The target is PTS system mannose/fructose/N-acetylgalactosamine-transporter subunit IIB from Rubrobacter.

Target sequence: MPVRHVRIDERLIHGQVTVRWTREVGADLILVANDEVAADEMQKMLLPLSAPSGVKTEIVTVEEAAESLKSGEASRRRTFLIVKRPADVIRLLDSGVQIEEINVGNMSHREGSKQVKRSVSVTPEDVEAFRELDRRGVRMTARMMPEEGFKSFMEYLPGVAG

Starting minibinder: HEMTEEERRIKEVIDQALELAVAAQERGDEKYMLELLEAVEEIPGLSPEVKERLKREIEEIRRRR

In silico complex, binder last:
């Protein structure tokens, strides 16, 4: 069963954003794939509390997510996949997970980042990762909420307006 | 005053728990509020003092009218 939605969201599971997307895509599993979060016992206890009722939450490493998406629980569920960074998506692709489209939802300000859209700030490393995803044919939207239009995320990156 | 990485993580956890409490209060979900109070007690890595303070703040939110 293909993944229903892939979203980059540095806040992971939060508020009405997650509830609305979970309902929009009809997910019964939220799979969070990120090595740092998978090792963070505080976040692993709290993040599931932010998920809608009736939706299972799993917080795992990128490697564990790849195995689950290819042949495990996530392959048998209507999965909403959330990652923190575009590099997490590249690692999933390198592990053989099929991803054709991602939604760039939220990326917080960090040292060395530049804001390219409301709620989206990217480092040079993030830009390179997005360019790599584009070269691989991954379609990228930039929608905080499901009601937003389907403008390509690549239109927001430095050097695209030329 | 720069926060340490541990202080930042703890602040994020506290803020997240309080956001959950506010949302639960706004929808009148008393069962969820009680589950949240139990979960706070079990959060690994929080000192007893922080847990107690967080529980008091959640109780204040729960009792609002």
């Amino acid at each position: 069963m293909p993944v229903r939605h892939v979203r980059i969201d540095e806040r992971l599971i939060h508020g009405q954003v997650t509830v609305r997307w979970t309902r929009e895509v009809g997910a019964d599993l939220i799979l969070v794939a990120n090595d740092e979060v998978a090792a963070d016992e505080m976040q692993k206890m709290l993040l599931p509390l932010s998920a809608p009722s009736g939706v299972k939450t799993e917080i795992v490493t990128v490697e564990e997510a790849a195995e689950s998406l290819k042949s495990g629980e996530a392959s048998r569920r209507r999965t909403f996949l959330i990652v923190k960074r575009p590099a997490d998506v590249i690692r999933l692709l390198d592990s053989g997970v099929q991803i054709e489209e991602i939604n760039v939802g939220n990326m917080s300000h960090r040292e060395g980042s530049k804001q390219v859209k409301r709620s989206v700030s990217v480092t040079p490393e993030d830009v390179e990762a997005f360019r790599e995803l584009d070269r691989r044919g991954v379609r990228m939207t930039a929608r905080m909420m499901p009601e937003e239009g389907f403008k390509s995320f690549m239109e927001y990156l430095p050097g695209v307006a030329g | 005053h720069e926060m340490t990485e541990e202080e930042r993580r703890i602040k994020e956890v506290i803020d997240q728990a309080l956001e959950l409490a506010v949302a639960a209060q706004e929808r009148g979900d008393e069962k969820y509020m009680l589950e949240l109070l139990e979960a706070v007690e079990e959060i690994p890595g929080l000192s007893p003092e922080v847990k107690e303070r967080l529980k008091r703040e959640i109780e204040e939110i729960r009792r609002r009218r």

All structures and binding effects here are computed rather than measured, and may be mistaken.

## E19A, Y32L and P44V

What happens with E19A in the binder's first helix, Y32L in its second and P44V in a loop? The variant ranks lower, so the starting design remains the parent. Neither can be placed reliably on the target, leaving no contacts to explain the drop.

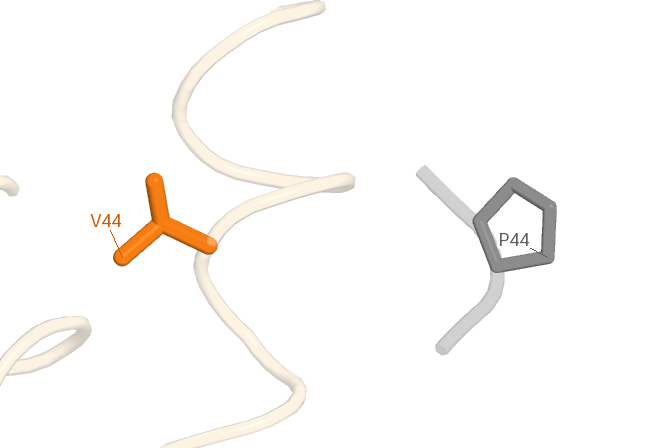
P44V, with the old binder laid onto the new pose and no target residue near enough to draw; close-ups show old side chains in gray, new ones in orange and target residues in blue. In every panel, a dashed line is a polar contact in that particular model; the text goes by what most predictions agree on, which may be fewer bonds.

## E12R, V13A and Q16L

How does the first helix respond to E12R, V13A and Q16L? This variant is predicted to bind far more tightly and becomes the parent.

The binder now settles into a defined position. R12 forms a salt bridge with target D40, A13 sits against target M42, and L16 meets target L46 and L47. A positive charge facing an acid and nonpolar side chains facing a hydrophobic helix plausibly work together, though no single replacement can take the credit.

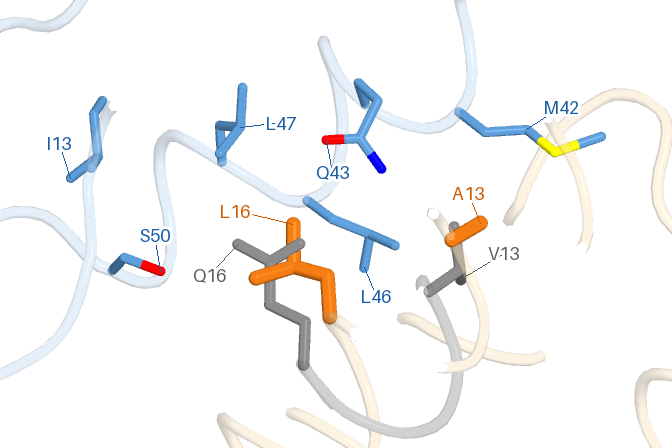
Q16L and V13A, with target I13, M42, Q43, L46, L47 and S50.

## L20I

Does moving a side-chain branch matter, as L20I does in the first helix? The replacement is expected to enhance affinity and is kept. L20 rests on target L49 and S50, whereas I20 keeps only L49. Elsewhere, binder P44 gains contact with target M45, and binder E5 comes near the similarly charged target E36. Isoleucine may let the whole binder seat itself better.

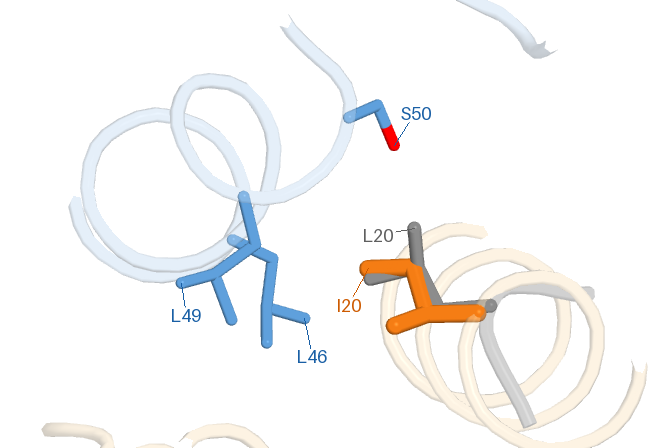
L20I beside target L46, L49 and S50.

## E35R

What about reversing a charge in the second helix with E35R? The variant ranks higher and takes over as parent. Both side chains merely graze target L49, so the contacts do not explain the gain.

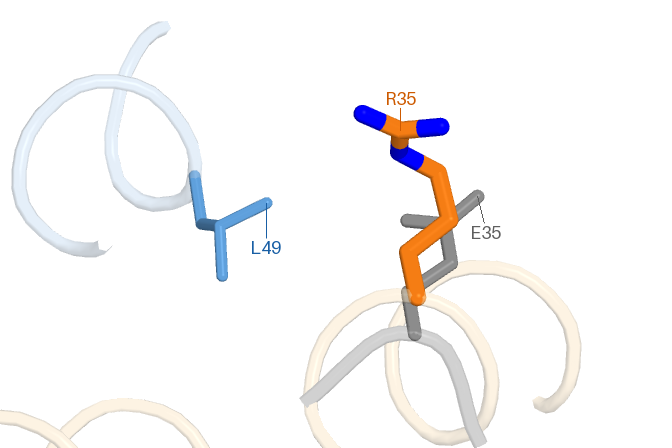
E35R near target L49.

## Y32R, L36I and E42L

What do Y32R, L36I and E42L do together in the second helix? Predicted affinity is about the same, and the parent stays.

Y32 lies against target L49 and hydrogen-bonds to its backbone. R32 keeps that bond and adds others to the target's A51 backbone and S53, but loses the packing. I36 and L42 pull back from target L49 and M45, respectively. Binder P44 also leaves M45, while binder A17 gains target L46 and binder R35 gains L49. These gains and losses may cancel.

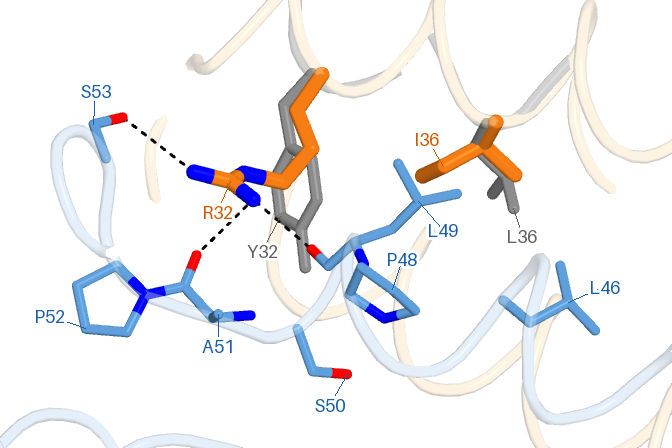
Y32R and L36I, with target L46 and P48 through S53.

## E42R

How does E42R, another charge reversal in the second helix, fare? It ranks about level with the parent and is not kept. Glutamate and arginine both lean on target M45, suggesting that the contact depends little on charge.

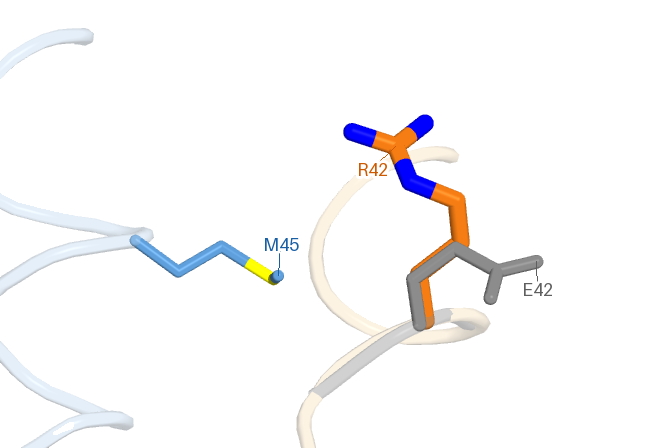
E42R beside target M45.

## R9A

What if R9A shortens a side chain in the first helix? The replacement is expected to reduce affinity, so R9 stays. Arginine lies against target D40, while alanine only brushes target M42. Binder R35 gains contact with target L49, but that apparently cannot make up for losing a long, positive side chain beside an acid.

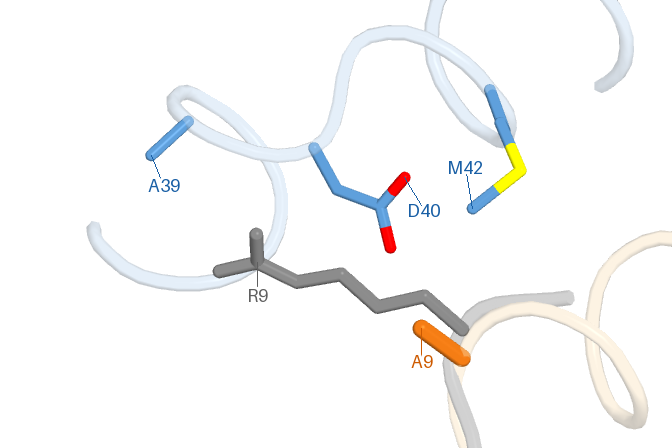
R9A with target A39, D40 and M42.

## A23N, A39V, E42R and I43L

What comes of A23N in the first helix, A39V and E42R in the second, and I43L in the following loop? The set is computed to be favorable, and all four carry forward.

A39 scarcely reaches target M45, L46 and L49, whereas the larger V39 packs against them all. L43 keeps isoleucine's contacts with target M42, M45 and L46. N23 just reaches target G15, and R42 loosens the contact with M45. Binder R35 gains target L49, and target M42 trades binder I10 for P44. Valine filling a hydrophobic gap is an appealing explanation, but it is never tested alone.

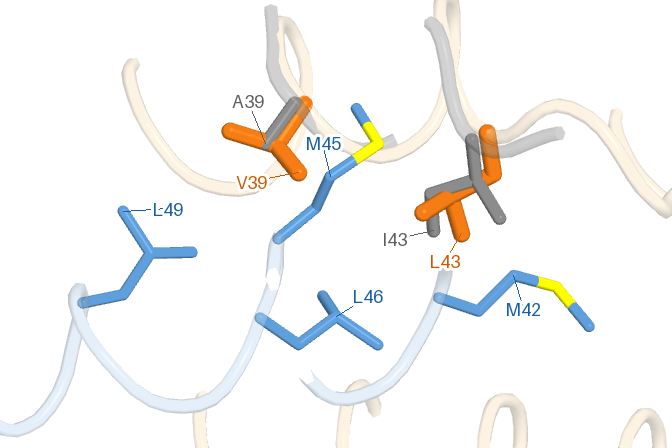
I43L and A39V against target M42, M45, L46 and L49.

## R42F

How does the second helix take an aromatic ring, through R42F? The variant is predicted to bind far more weakly and is dropped. Phenylalanine, like arginine, only skims target M45, and binder V39 loses contact with target L46. The rigid ring may disturb neighboring packing, though the contacts hardly account for so large a loss.

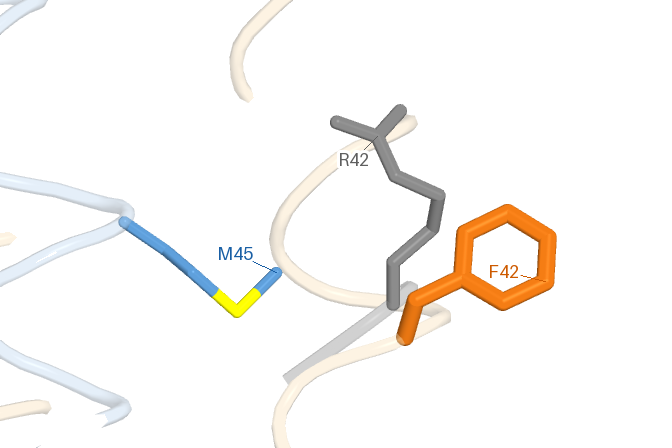
R42F near target M45.

## I10L, A17L, N23T and L46I

What follows from I10L, A17L and N23T in the first helix, plus L46I in the binder's loop? The variant ranks far lower, and the parent stands.

L10 makes fuller contact with target M42, I46 stays on M42, L17 stays on target L46, and T23 loses a faint contact with target G15. Binder R42 gains target M45, but binder R35 and L36 leave target L49, and binder V39 leaves target L46. Extra bulk at position 17 may prop the second helix away, although the other replacements could contribute.

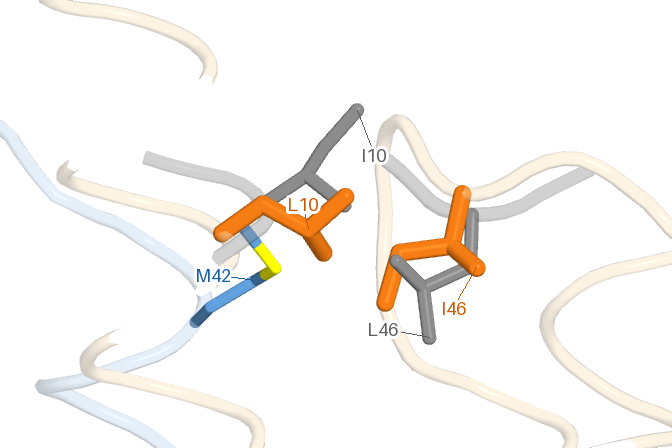
Binder L46I and I10L around target M42.

## E6A

Does removing an acid early in the first helix with E6A make a difference? It is computed to be roughly neutral, and E6 stays. Neither side chain makes lasting contact with the target. A new hydrogen bond from binder R9 to the backbone of target A39 brings no evident benefit.

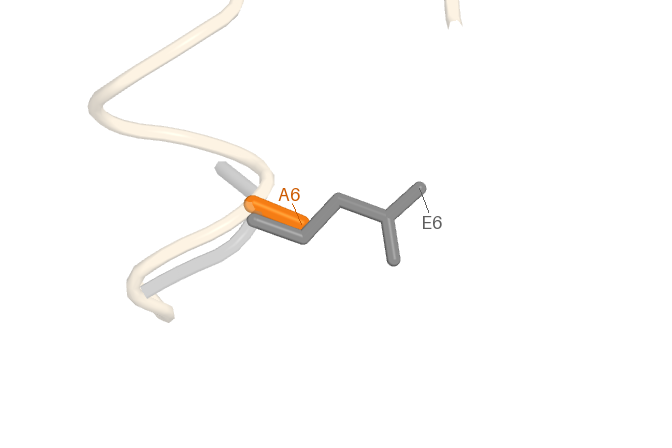
E6A, with no target residue close enough to draw.

## V22R, R27A, R42K and R65Q

What about V22R and R27A in the first helix, R42K in the second and R65Q at the C-terminus? Expected affinity hardly moves, so none is adopted. Positions 22, 27 and 65 do not engage the target before or after. Lysine preserves arginine's charge and its glancing contact with target M45, so the target probably sees much the same surface.

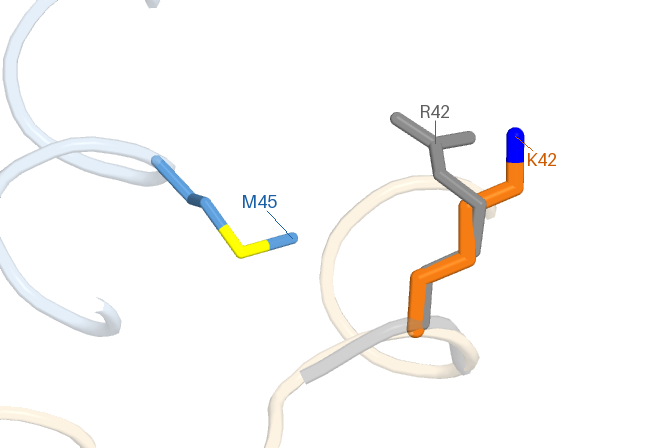
R42K near target M45.

## E5L, R12M, I20M and L36Y

Where do E5L, R12M and I20M in the first helix, with L36Y in the second, leave the design? They are computed to be strongly unfavorable and are discarded.

The binder no longer has a reliable position on the target. In the parent, R12 pairs with target D40, I20 rests on target L46 and L49, and L36 also meets L49. Losing the salt bridge while reshaping that packing probably outweighs any relief of repulsion between binder E5 and target E36.

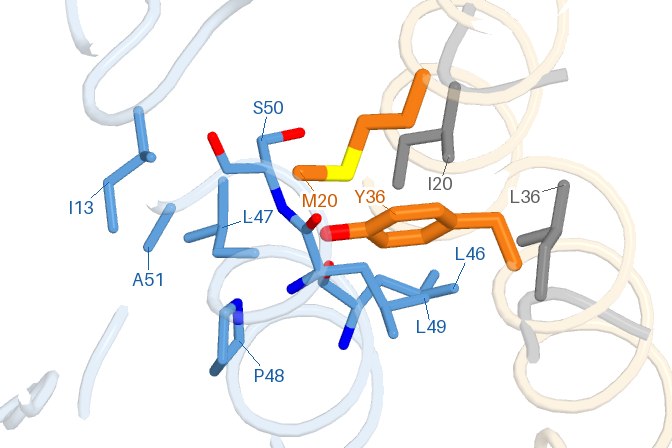
I20M and L36Y laid onto the parent's pose, with target I13 and L46 through A51.

## R8Q, R9A and Y32L

How do R8Q and R9A in the first helix combine with Y32L in the second? Predicted binding is much weaker, and the parent is retained.

The binder adopts a different pose, in which Q8 grazes target Q16 and neither A9 nor L32 holds a contact. Gone are R9's contact with target D40 and Y32's packing and backbone hydrogen bond at target L49. R9A is already unfavorable alone in an earlier parent, and leucine's lack of a hydroxyl may add to the cost.

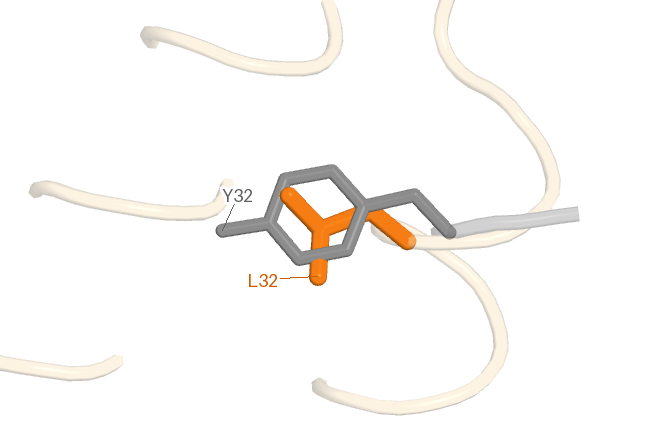
Y32L, with the old binder laid onto the new pose and no target residue near enough to draw.

## E19D

Does shortening an acid in the first helix with E19D change anything? The variant ranks about the same, and E19 remains. Aspartate is one carbon shorter but still forms the salt bridge with target R11.

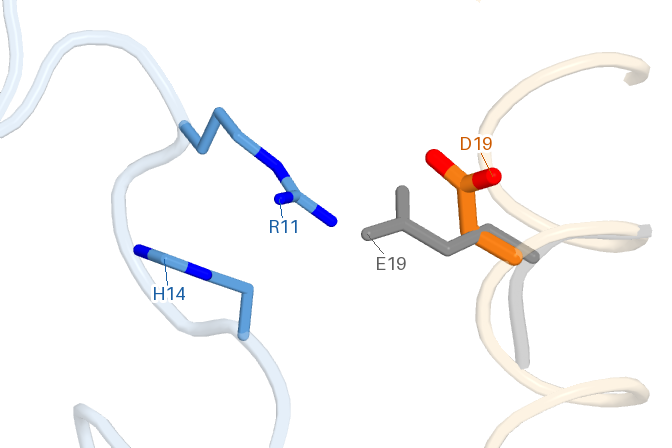
E19D with target R11 and H14.

## I10F, L16F and P44E

What is the effect of I10F and L16F in the first helix, with P44E in the loop? They are expected to reduce affinity sharply and are not kept.

No dependable binding pose remains. The parent's I10 just reaches target M42, its L16 fits against target L46 and L47, and its P44 lies on target M42 and M45. The rings may crowd this surface, and glutamate would put a charge against nonpolar methionines, but these effects cannot be separated.

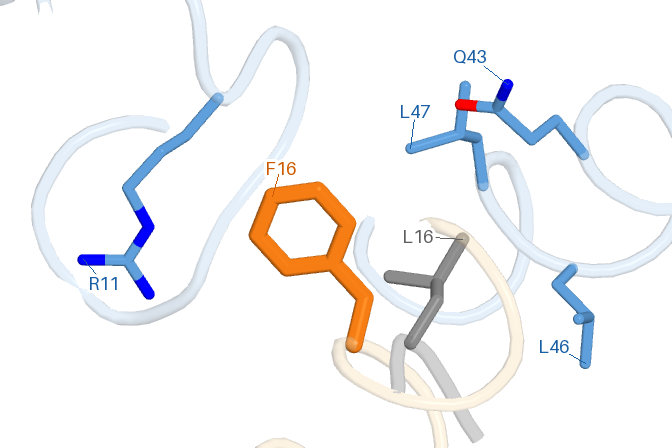
L16F laid onto the parent's pose, with target R11, Q43, L46 and L47.

## A17K

What happens when A17K puts a lysine in the first helix? The variant ranks much lower, so alanine stays. Lysine keeps the contact with target L46 and adds a hydrogen bond to target S50, but the binder shifts. Its R9 and R12 both lose target D40, and its L16 loses target L46. Together with the variant containing A17L, this suggests there is room here only for a small side chain.

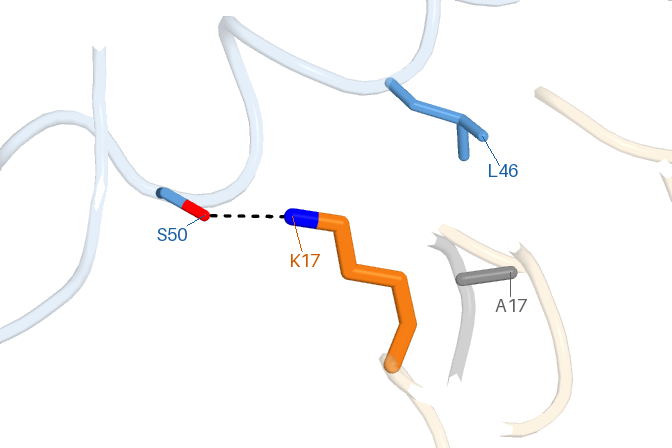
A17K beside target L46 and S50.

## E19K

How does a charge reversal in the first helix, E19K, play out? Predicted affinity is essentially unchanged, and the parent stays. The salt bridge with target R11 gives way to neighboring positive charges, while lysine gains packing against target H14. The new contact may compensate, or the salt bridge may simply contribute little.

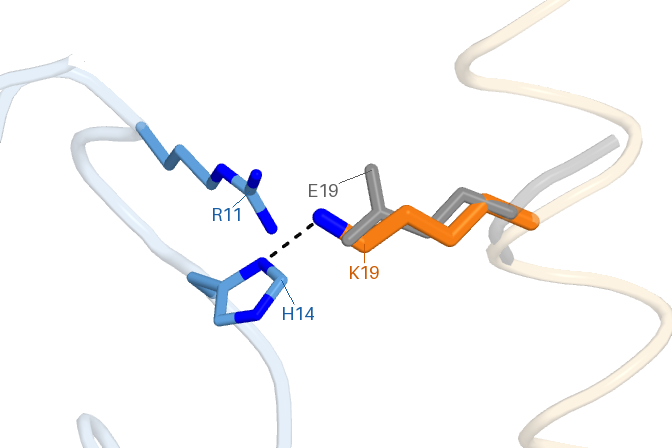
E19K with target R11 and H14.

## What this target wants

The best design carries E12R, V13A, Q16L, L20I, A23N, E35R, A39V, E42R and I43L, and is predicted to bind far more tightly than the start.

Its sequence: HEMTEEERRIKRAIDLALEIAVNAQERGDEKYMLRLLEVVERLPGLSPEVKERLKREIEEIRRRR

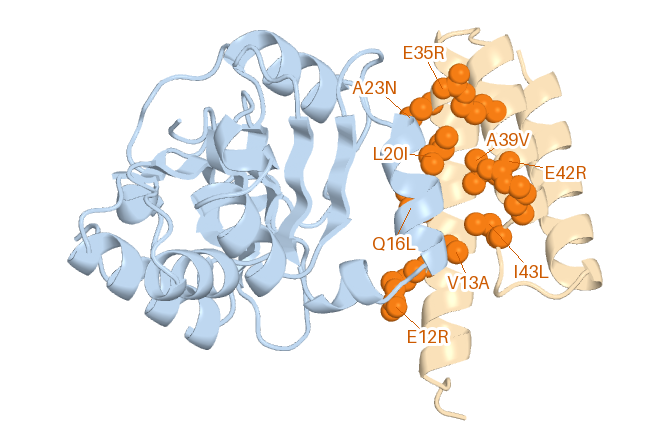
The final complex, with the target in pale blue, the binder in pale orange and side chains that differ from the start as orange spheres.

The predictions favor covering the target's hydrophobic helix, at M42, M45, L46, L47 and L49, with closely fitting nonpolar side chains. The binder supplies L16 and I20 from its first helix, L36 and V39 from its second, and L43, P44 and L46 from the loop. Its small A13 and A17 appear to allow a close approach.

Around that patch, they favor binder R9 and R12 beside target D40, and a side chain at binder position 32, such as tyrosine, that can hydrogen-bond to the backbone of target L49. Arginine is preferred to glutamate at binder position 35, for unclear reasons. Binder positions 6, 19, 22, 27 and 65 tolerate the changes in the neutral variants, and position 42 accepts either charge.

On the binder, the predictions argue against a long side chain at 17, phenylalanine at 42 and alanine at 9. Less directly, since these come only in combination, they discourage aromatic rings at 16 and 36, a charge at 44 and the loss of R12. A new contact is unlikely to pay if it pulls the binder off the target's hydrophobic helix or away from D40.